Designing a nanobody against a fungal stress-response A/B barrel protein

The residue that catches the eye at this site is a glutamate on one of the target's helices, a negative charge beside a patch of phenylalanine, valine and leucine. The target is a stress-response A/B barrel domain-containing protein from Ascomycota, and the binder is a nanobody. Every complex here is a computed model, and every binding outcome is a prediction from such models rather than a measurement.

Target sequence: MTIVHIVLFEFKPTVGHEVVQDVCKRMLALRQNCIHPTTKQPYILESTGGRDHSPEGHQVGGFTHGFVSHFATEEDRRYYLEEDPAHQAFVKSLEGVIEHVRVVDYTPGVY

Starting nanobody: QVQLQESGGGLVQAGGSLRLSCAASEHSDSILALGWFRQAPGKEREFVAAINAVLGNTYYADSVKGRFTISRDNAKRTQYLQMSSLKPEDTAVYYCAASKYWYLNDREESYRYWGQGTQVTVSS

Modelled complex:
């Protein structure tokens, strides 16, 4: 069963629109840039993201952007989170840019 | 691999302060979050505090919020837990931990590396 990986970002208030757009593009580019060490192929199945426009607003804390990625297996997710050099470089580049991050993972239909 | 070593534990009177230190044996680019857990006799190990090694933000268990402060010194590969306004219920073995996940998490299962623990005893 696929794993749904949800990431919410809050950007630092000093960060301008061009930097926000660049981060979002680079986050989505992980689908192409994260390559499985065995198959030598991309392993993120789907990836989407965007700026929040919920009419209910966000809770206290102000997350402004959301991203959803899909993995075929727990091992692919483990490699992504723990070893993938493209993911590691991206995460390190967020110093000074991201104020908060929130992550939720689920398997569809498992409550 | 990475080894974590706590120090700074001991006996302190209620209302007192204590600073715990946790040193890593080597740098690892894959360590993205640092945390502290504690275990009182006869109880399960519980989350105390965490700091994001990339973003610098922090998260605290409700029971220690406002009294404990987590911090780190990347140049020394050391994290700290400053504890103040200590209570007898803070008595526990304190463990430092490190995670490969870059988001803050209070689940033990998210932490890959663990220290051996240091005893903190708060007398009334």
């Amino acid at each position: 069963m696929t794993i749904v990986h949800i990431v919410l970002f809050e950007f630092k208030p000093t960060v301008g629109h061009e930097v926000v757009q660049d981060v979002c593009k680079r986050m989505l580019a992980l689908r192409q840039n994260c390559i499985h060490p065995t198959t030598k192929q991309p392993y993120i199945l789907e990836s989407t993201g965007g700026r929040d426009h919920s009419p209910e607003g966000h809770q206290v804390g102000g997350f402004t952007h959301g991203f959803v990625s899909h993995f075929a297996t727990e091992e692919d997710r483990r490699y992504y989170l723990e070893e993938d050099p493209a993911h590691q470089a991206f995460v390190k580049s967020l110093e000074g840019v991201i104020e908060h991050v929130r992550v939720v993972d689920y398997t569809p239909g498992v409550y | 691999q990475v080894q974590l070593q706590e120090s700074g534990g001991g006996l302190v009177q209620a209302g007192g302060s204590l600073r715990l230190s946790c040193a890593a044996s080597e740098h690892s680019d894959s360590i993205l979050a640092l945390g502290w857990f504690r275990q009182a006799p006869g109880k399960e190990r519980e989350f105390v505090a965490a700091i994001n090694a990339v973003l610098g933000n922090t998260y605290y268990a409700d029971s220690v919020k406002g009294r404990f402060t987590i911090s780190r010194d990347n140049a020394k590969r050391t994290q700290y837990l400053q504890m103040s306004s200590l209570k007898p219920e803070d008595t526990a073995v304190y463990y430092c931990a490190a995670s490969k996940y870059w988001y803050l998490n209070d689940r033990e299962e998210s932490y890959r590396y663990w220290g051996q623990g240091t005893q903190v005893t708060v007398s009334s």

Numbering runs sequentially along each chain, with no antibody scheme applied. That glutamate is target E82, which starts out touching K100 and Y101 of the binder's CDR3 and forming a salt bridge with R112. In the same loop, W102 lies against target F9, V91, L94 and V101. CDR2 contributes V54, L55 and N57, while D29 in CDR1 pairs with target K92. Each step makes replacements in the best binder so far, the current lead, and is judged against it.

In step 1, V54F/L55V is expected to lower affinity sharply. In the current lead, V54 rests on target V91, K92 and E95, and L55 on target L94 and I98. The variant has no reliable pose. Enlarging one CDR2 side chain while shortening its neighbor may spoil the fit, but the two effects can't be separated. The starting design stays.

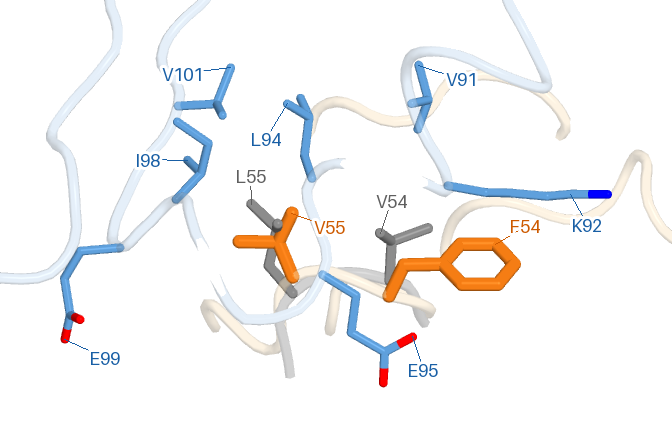
Binder V54F/L55V near target V91, K92, L94, E95 and I98, with old side chains in gray, new ones in orange and target residues in blue. Only one of the repeated predictions is pictured each time, with dashes for its possible hydrogen bonds; the text goes by what most predictions agree on, which may be fewer bonds.

According to the prediction for step 2, the L55A/Y103R variant binds far worse than the current lead. Alanine removes most of the side chain that meets target L94 and I98, and arginine brings a charge to where binder Y103 touches target V103. Either could harm a hydrophobic contact, though no dependable complex emerges to show which. Both are dropped.

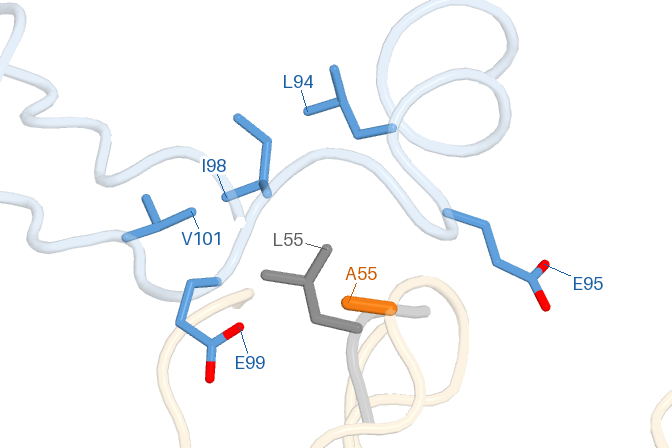
Binder L55A with target L94, I98 and V101.

If Y103V is applied in step 3, predicted binding goes up. The tyrosine touches target V103, whereas the smaller valine reaches both V101 and V103 on that target strand. A compact, branched hydrocarbon probably nests against these valines more easily than a long aromatic side chain does. This variant becomes the current lead.

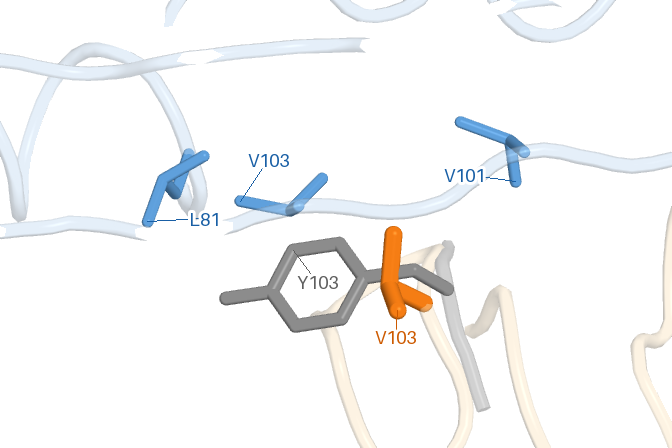
Binder Y103V with target L81, V101 and V103.

In step 4, L55Y is expected to cost a great deal of affinity. Leucine offers an aliphatic surface to the target around I98, and with tyrosine the binder can't be placed with confidence. The rigid ring and its hydroxyl presumably fit poorly there, so L55 stays.

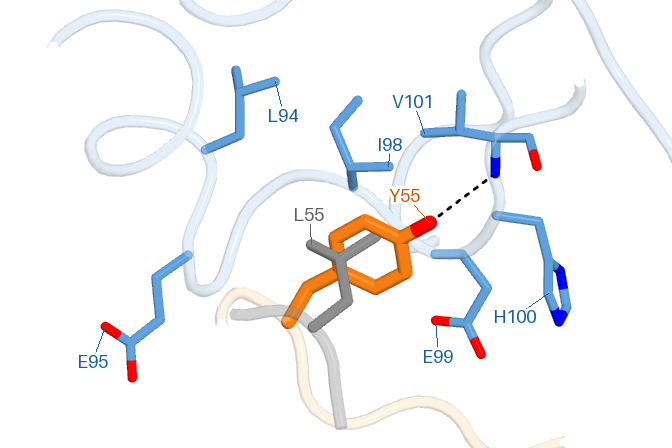
Binder L55Y with target L94, I98, H100 and V101.

The prediction for step 5 has W102M/V103T binding about as well as the current lead. Methionine keeps tryptophan's contacts with target V91, L94 and V101 but loses F9. Threonine still touches target V103 and lets go of V101. A flexible hydrophobic chain seems able to cover much of this patch, and threonine is close to valine in shape. With no gain, neither is adopted.

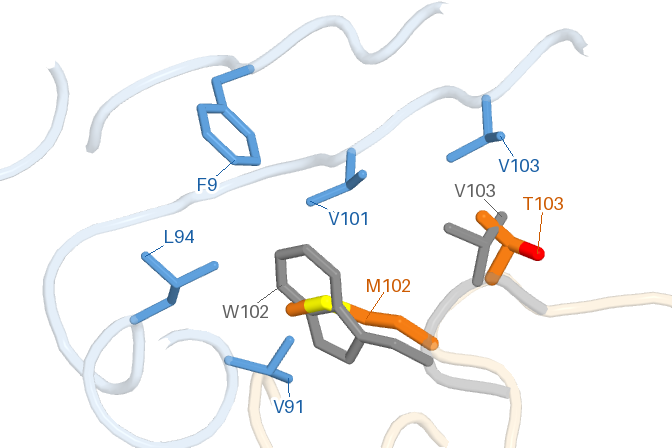
Binder W102M/V103T with target F9, V91, L94, V101 and V103.

With L34G/V54I/Y101R/S110G in step 6, computed binding goes up. Binder V54 by now touches only target V91 and E95, and isoleucine, one carbon larger, adds K92. R101 lies against target L81 and E82 as the tyrosine does, but turns a hydrogen bond to E82 into a salt bridge. Binder positions 34 and 110 make no lasting target contact before or after, and D29 loses its salt bridge to target K92. The added packing and new charge pair are plausible causes, though neither is isolated. All four replacements enter the current lead.

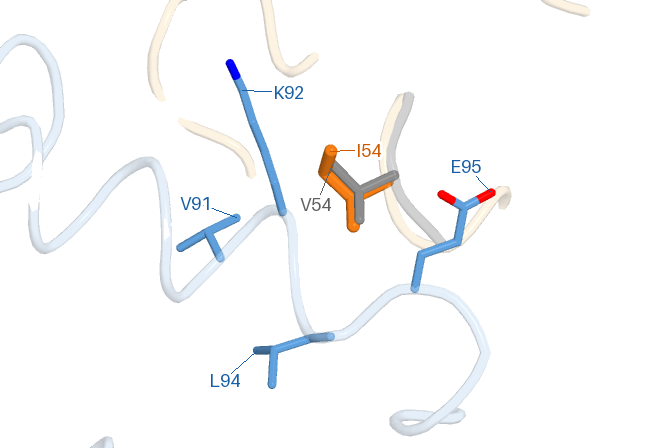
Binder V54I with target V91, K92, L94 and E95.

In step 7, S30T/I54L/L55F/R112H is expected to lower affinity severely. Binder S30 only grazes target Q88, but the others are well engaged: I54 with target V91, K92 and E95, L55 now with I98, H100 and V101, and R112 with E82. The variant finds no trustworthy pose. Reshaping CDR2 could be responsible, as could trading arginine for a shorter, mostly neutral histidine. None is kept.

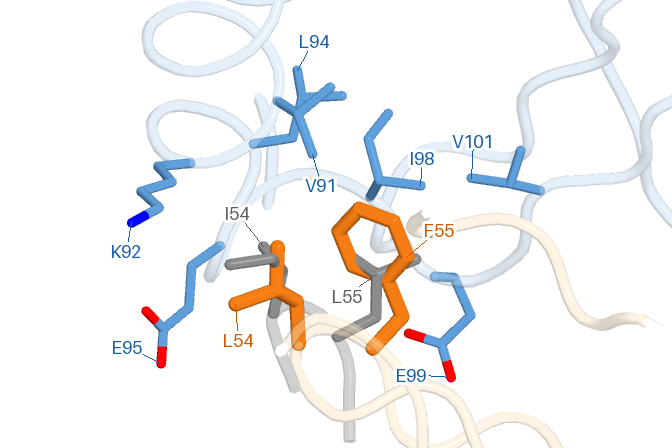
Binder I54L/L55F with target V91, K92, E95, I98 and V101.

According to the prediction for step 8, R112E binds far worse than the current lead. Arginine forms a salt bridge with target E82, despite lying near the positive target R78. Glutamate gives up that bridge and sets a negative charge beside E82, and binder N57 also loses its hydrogen bond to the backbone of target E99. Complementing E82 appears to matter more than avoiding R78, and R112 stays.

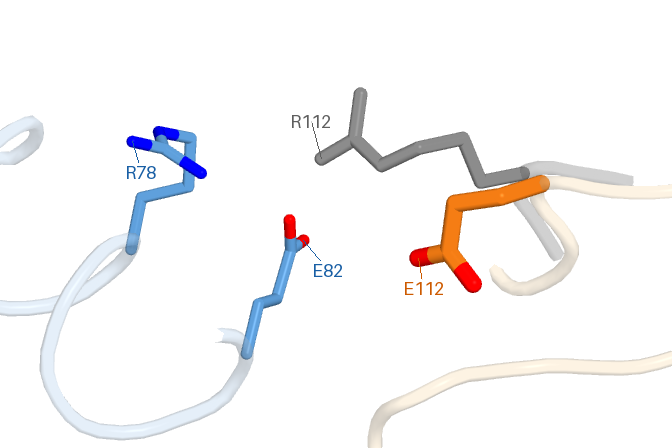
Binder R112E with target R78 and E82.

If L55F is applied alone in step 9, predicted binding falls steeply. Leucine's contacts with target I98, H100 and V101 give way to an uncertain pose. Phenylalanine is hydrophobic and lacks tyrosine's hydroxyl, which suggests that ring size or shape is the trouble in both cases. It could also account for step 7 without help from the other replacements. The current lead stands.

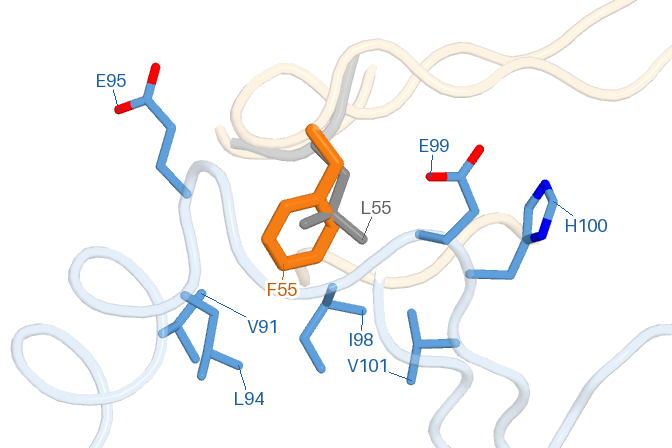
Binder L55F with target L94, I98, H100 and V101.

In step 10, I54P/N57R is expected to weaken binding greatly. The current lead uses I54 against target V91, K92 and E95, and N57 to hydrogen bond with the backbone of target E99. Proline restricts the loop's backbone, and arginine is probably too long to reproduce that bond. Without a convincing pose, these remain guesses, and the pair is discarded.

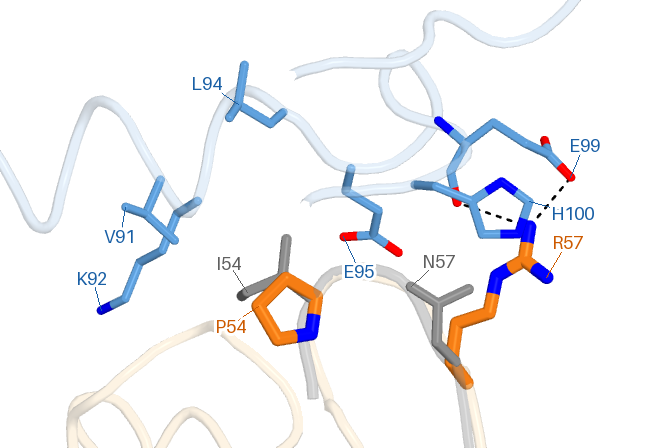
Binder I54P/N57R with target V91, K92, E95 and E99.

The prediction for step 11 puts L55H far below the current lead in binding. Histidine brings a polar ring to where leucine meets target I98, H100 and V101, and no reliable arrangement results. This spot seems to prefer leucine's particular nonpolar shape, and L55 remains.

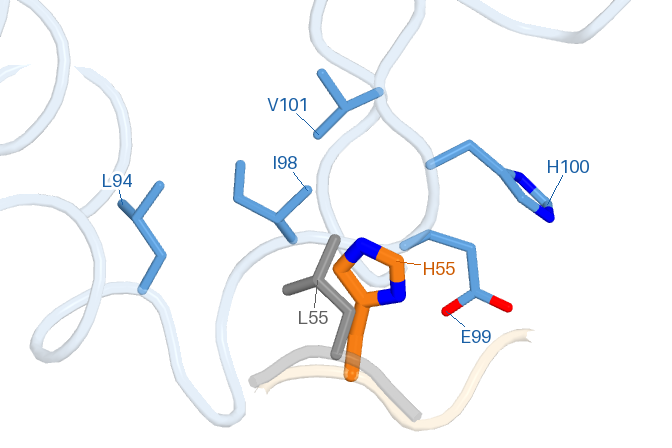
Binder L55H with target L94, I98, H100 and V101.

If K100Q/R101F is applied in step 12, modelled binding drops a long way. Q100 still touches target E82, and F101 still lies against target L81 and E82, but the salt bridge from position 101 is gone. Binder L55 picks up target L94 and binder R112 is no longer close to target R78, yet these don't compensate. Removing two positive charges beside an acidic stretch is the likely cost, though their shares are unknown. Neither replacement is retained.

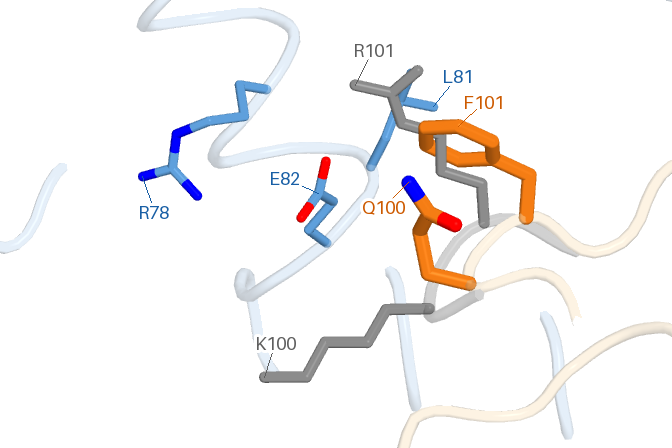
Binder K100Q/R101F with target R78, L81 and E82.

In step 13, L32K/G34L/R101Y/V103W is expected to lower affinity by a wide margin. Binder L32 touches target K92, a contact lysine doesn't hold, perhaps through charge repulsion. Position 34 still has no steady contact. Y101 keeps target L81 but loses E82, and W103 adds target L81 to V101 and V103.

The pose also shifts. Binder I54 loses target K92 and E95, and D29 loses its backbone hydrogen bond to K92. Meanwhile binder L55 gains target L94, and N57 gains hydrogen bonds to target K12 and the backbone of I98. New contacts need not make up for displaced ones, and the current lead is unchanged.

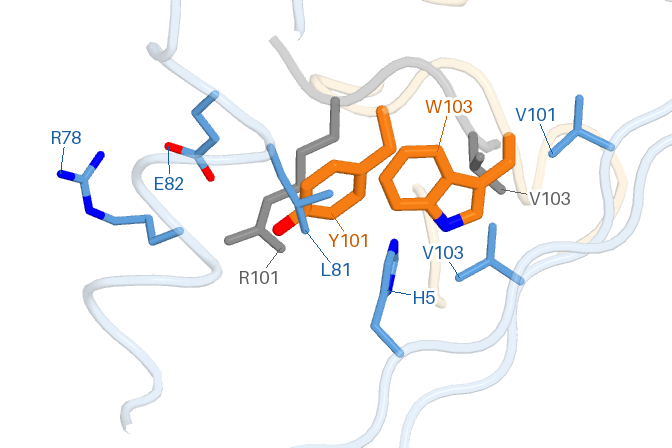
Binder R101Y/V103W with target L81, E82, V101 and V103.

According to the prediction for step 14, D29E/I54Q/L55Y/N57H binds much worse than the current lead. It alters the binder residues that hydrogen bond to target K92 and E99, makes position 54 polar, and puts a ring at 55. The pose is too uncertain to interpret. L55Y is already damaging alone in step 4, so this says little about the other three, and all are dropped.

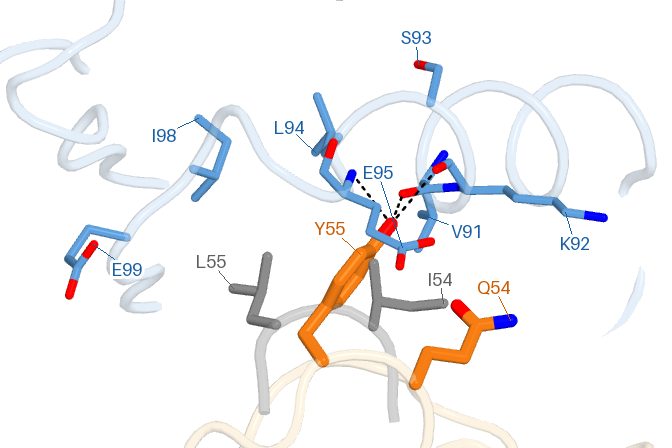
Binder I54Q/L55Y with target V91, K92, L94, E95 and I98.

With S30G/N52S/R101P/R112N in step 15, predicted binding goes down heavily. Binder S30 and N52 only brush target Q88 and V101, respectively, whereas both arginines form salt bridges to target E82. Losing those charges, with a proline constraining CDR3, is the likeliest explanation, although there is no dependable pose to check. The current lead stays.

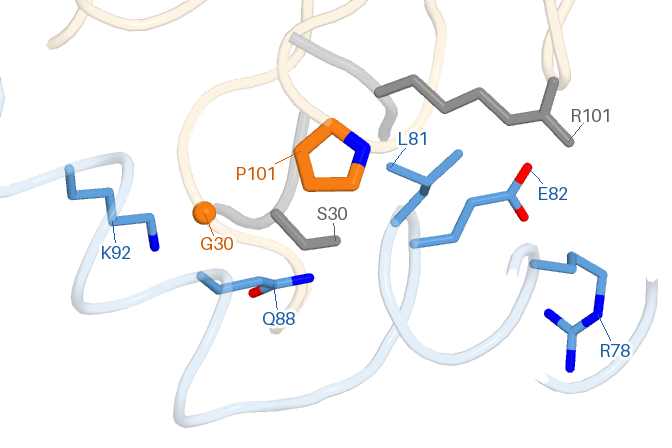
Binder S30G/R101P, laid onto the earlier design's pose, with target L81, E82, Q88 and K92.

In step 16, I54F is expected to lower affinity drastically. Isoleucine meets target V91, K92 and E95, while phenylalanine keeps only K92. Binder L55 gains target L94, but N57 loses its hydrogen bond to the backbone of target E99. The ring is probably too bulky to sit against this helix without disturbing CDR2, so I54 stays.

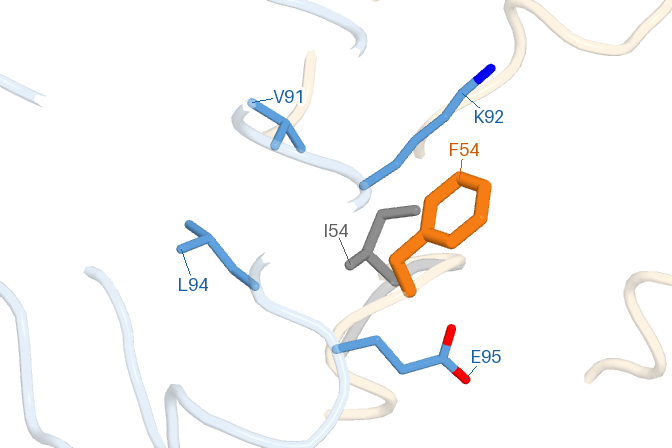
Binder I54F with target V91, K92, L94 and E95.

According to the prediction for step 17, S28D/E109D binds better than the current lead. Neither position 28 in CDR1 nor 109 in CDR3 touches the target consistently, before or after, so the contacts don't explain the gain. Both replacements are carried forward.

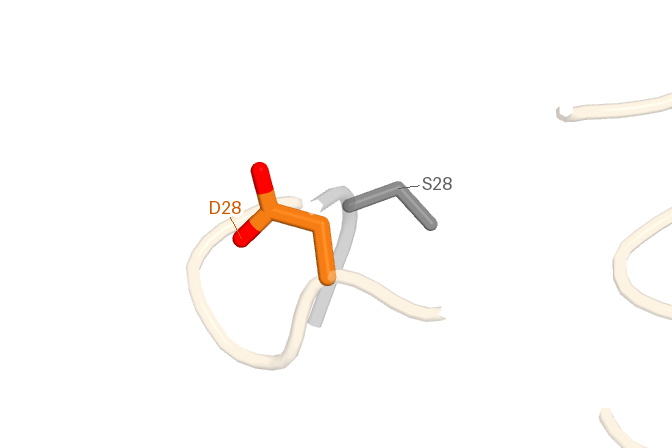
Binder S28D, with no target residue close enough to be drawn.

The step 17 variant is the best overall. It carries S28D/L34G/V54I/Y101R/Y103V/E109D/S110G and is predicted to bind far better than the starting design, through a confidently modelled interface.

Final nanobody: QVQLQESGGGLVQAGGSLRLSCAASEHDDSILAGGWFRQAPGKEREFVAAINAILGNTYYADSVKGRFTISRDNAKRTQYLQMSSLKPEDTAVYYCAASKRWVLNDREDGYRYWGQGTQVTVSS

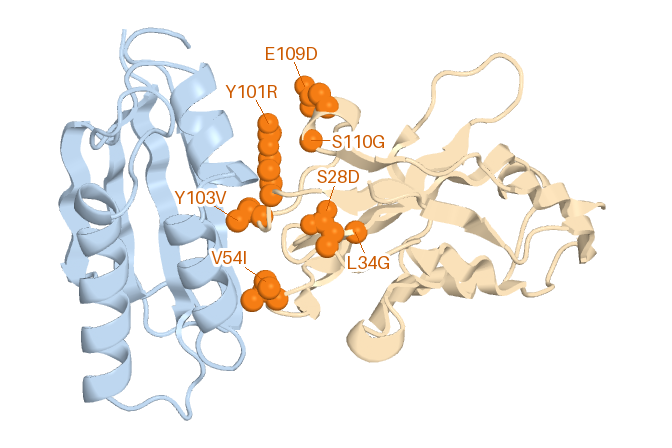
The whole final complex, with the target in pale blue, the binder in pale orange and side chains that differ from the start as orange spheres.

The predictions favor a positive CDR3 facing the target's acidic helix, with binder R101 and R112 bridging to target E82 and K100 pairing with target E83. Next to these, they favor a sizable hydrophobic residue at binder position 102, where tryptophan covers target F9, V91, L94 and V101, and a compact one at 103, with valine preferred over tyrosine.

In CDR2 they favor aliphatic side chains: isoleucine at 54 against target K92 and E95, and leucine at 55 against target L94, I98 and V101. Binder N57 bonds to the backbone of target E99, while binder D29 and L32 hold target K92. The clearest things to avoid are rings at binder position 55, phenylalanine at 54, and removing or reversing the positive charges around target E82.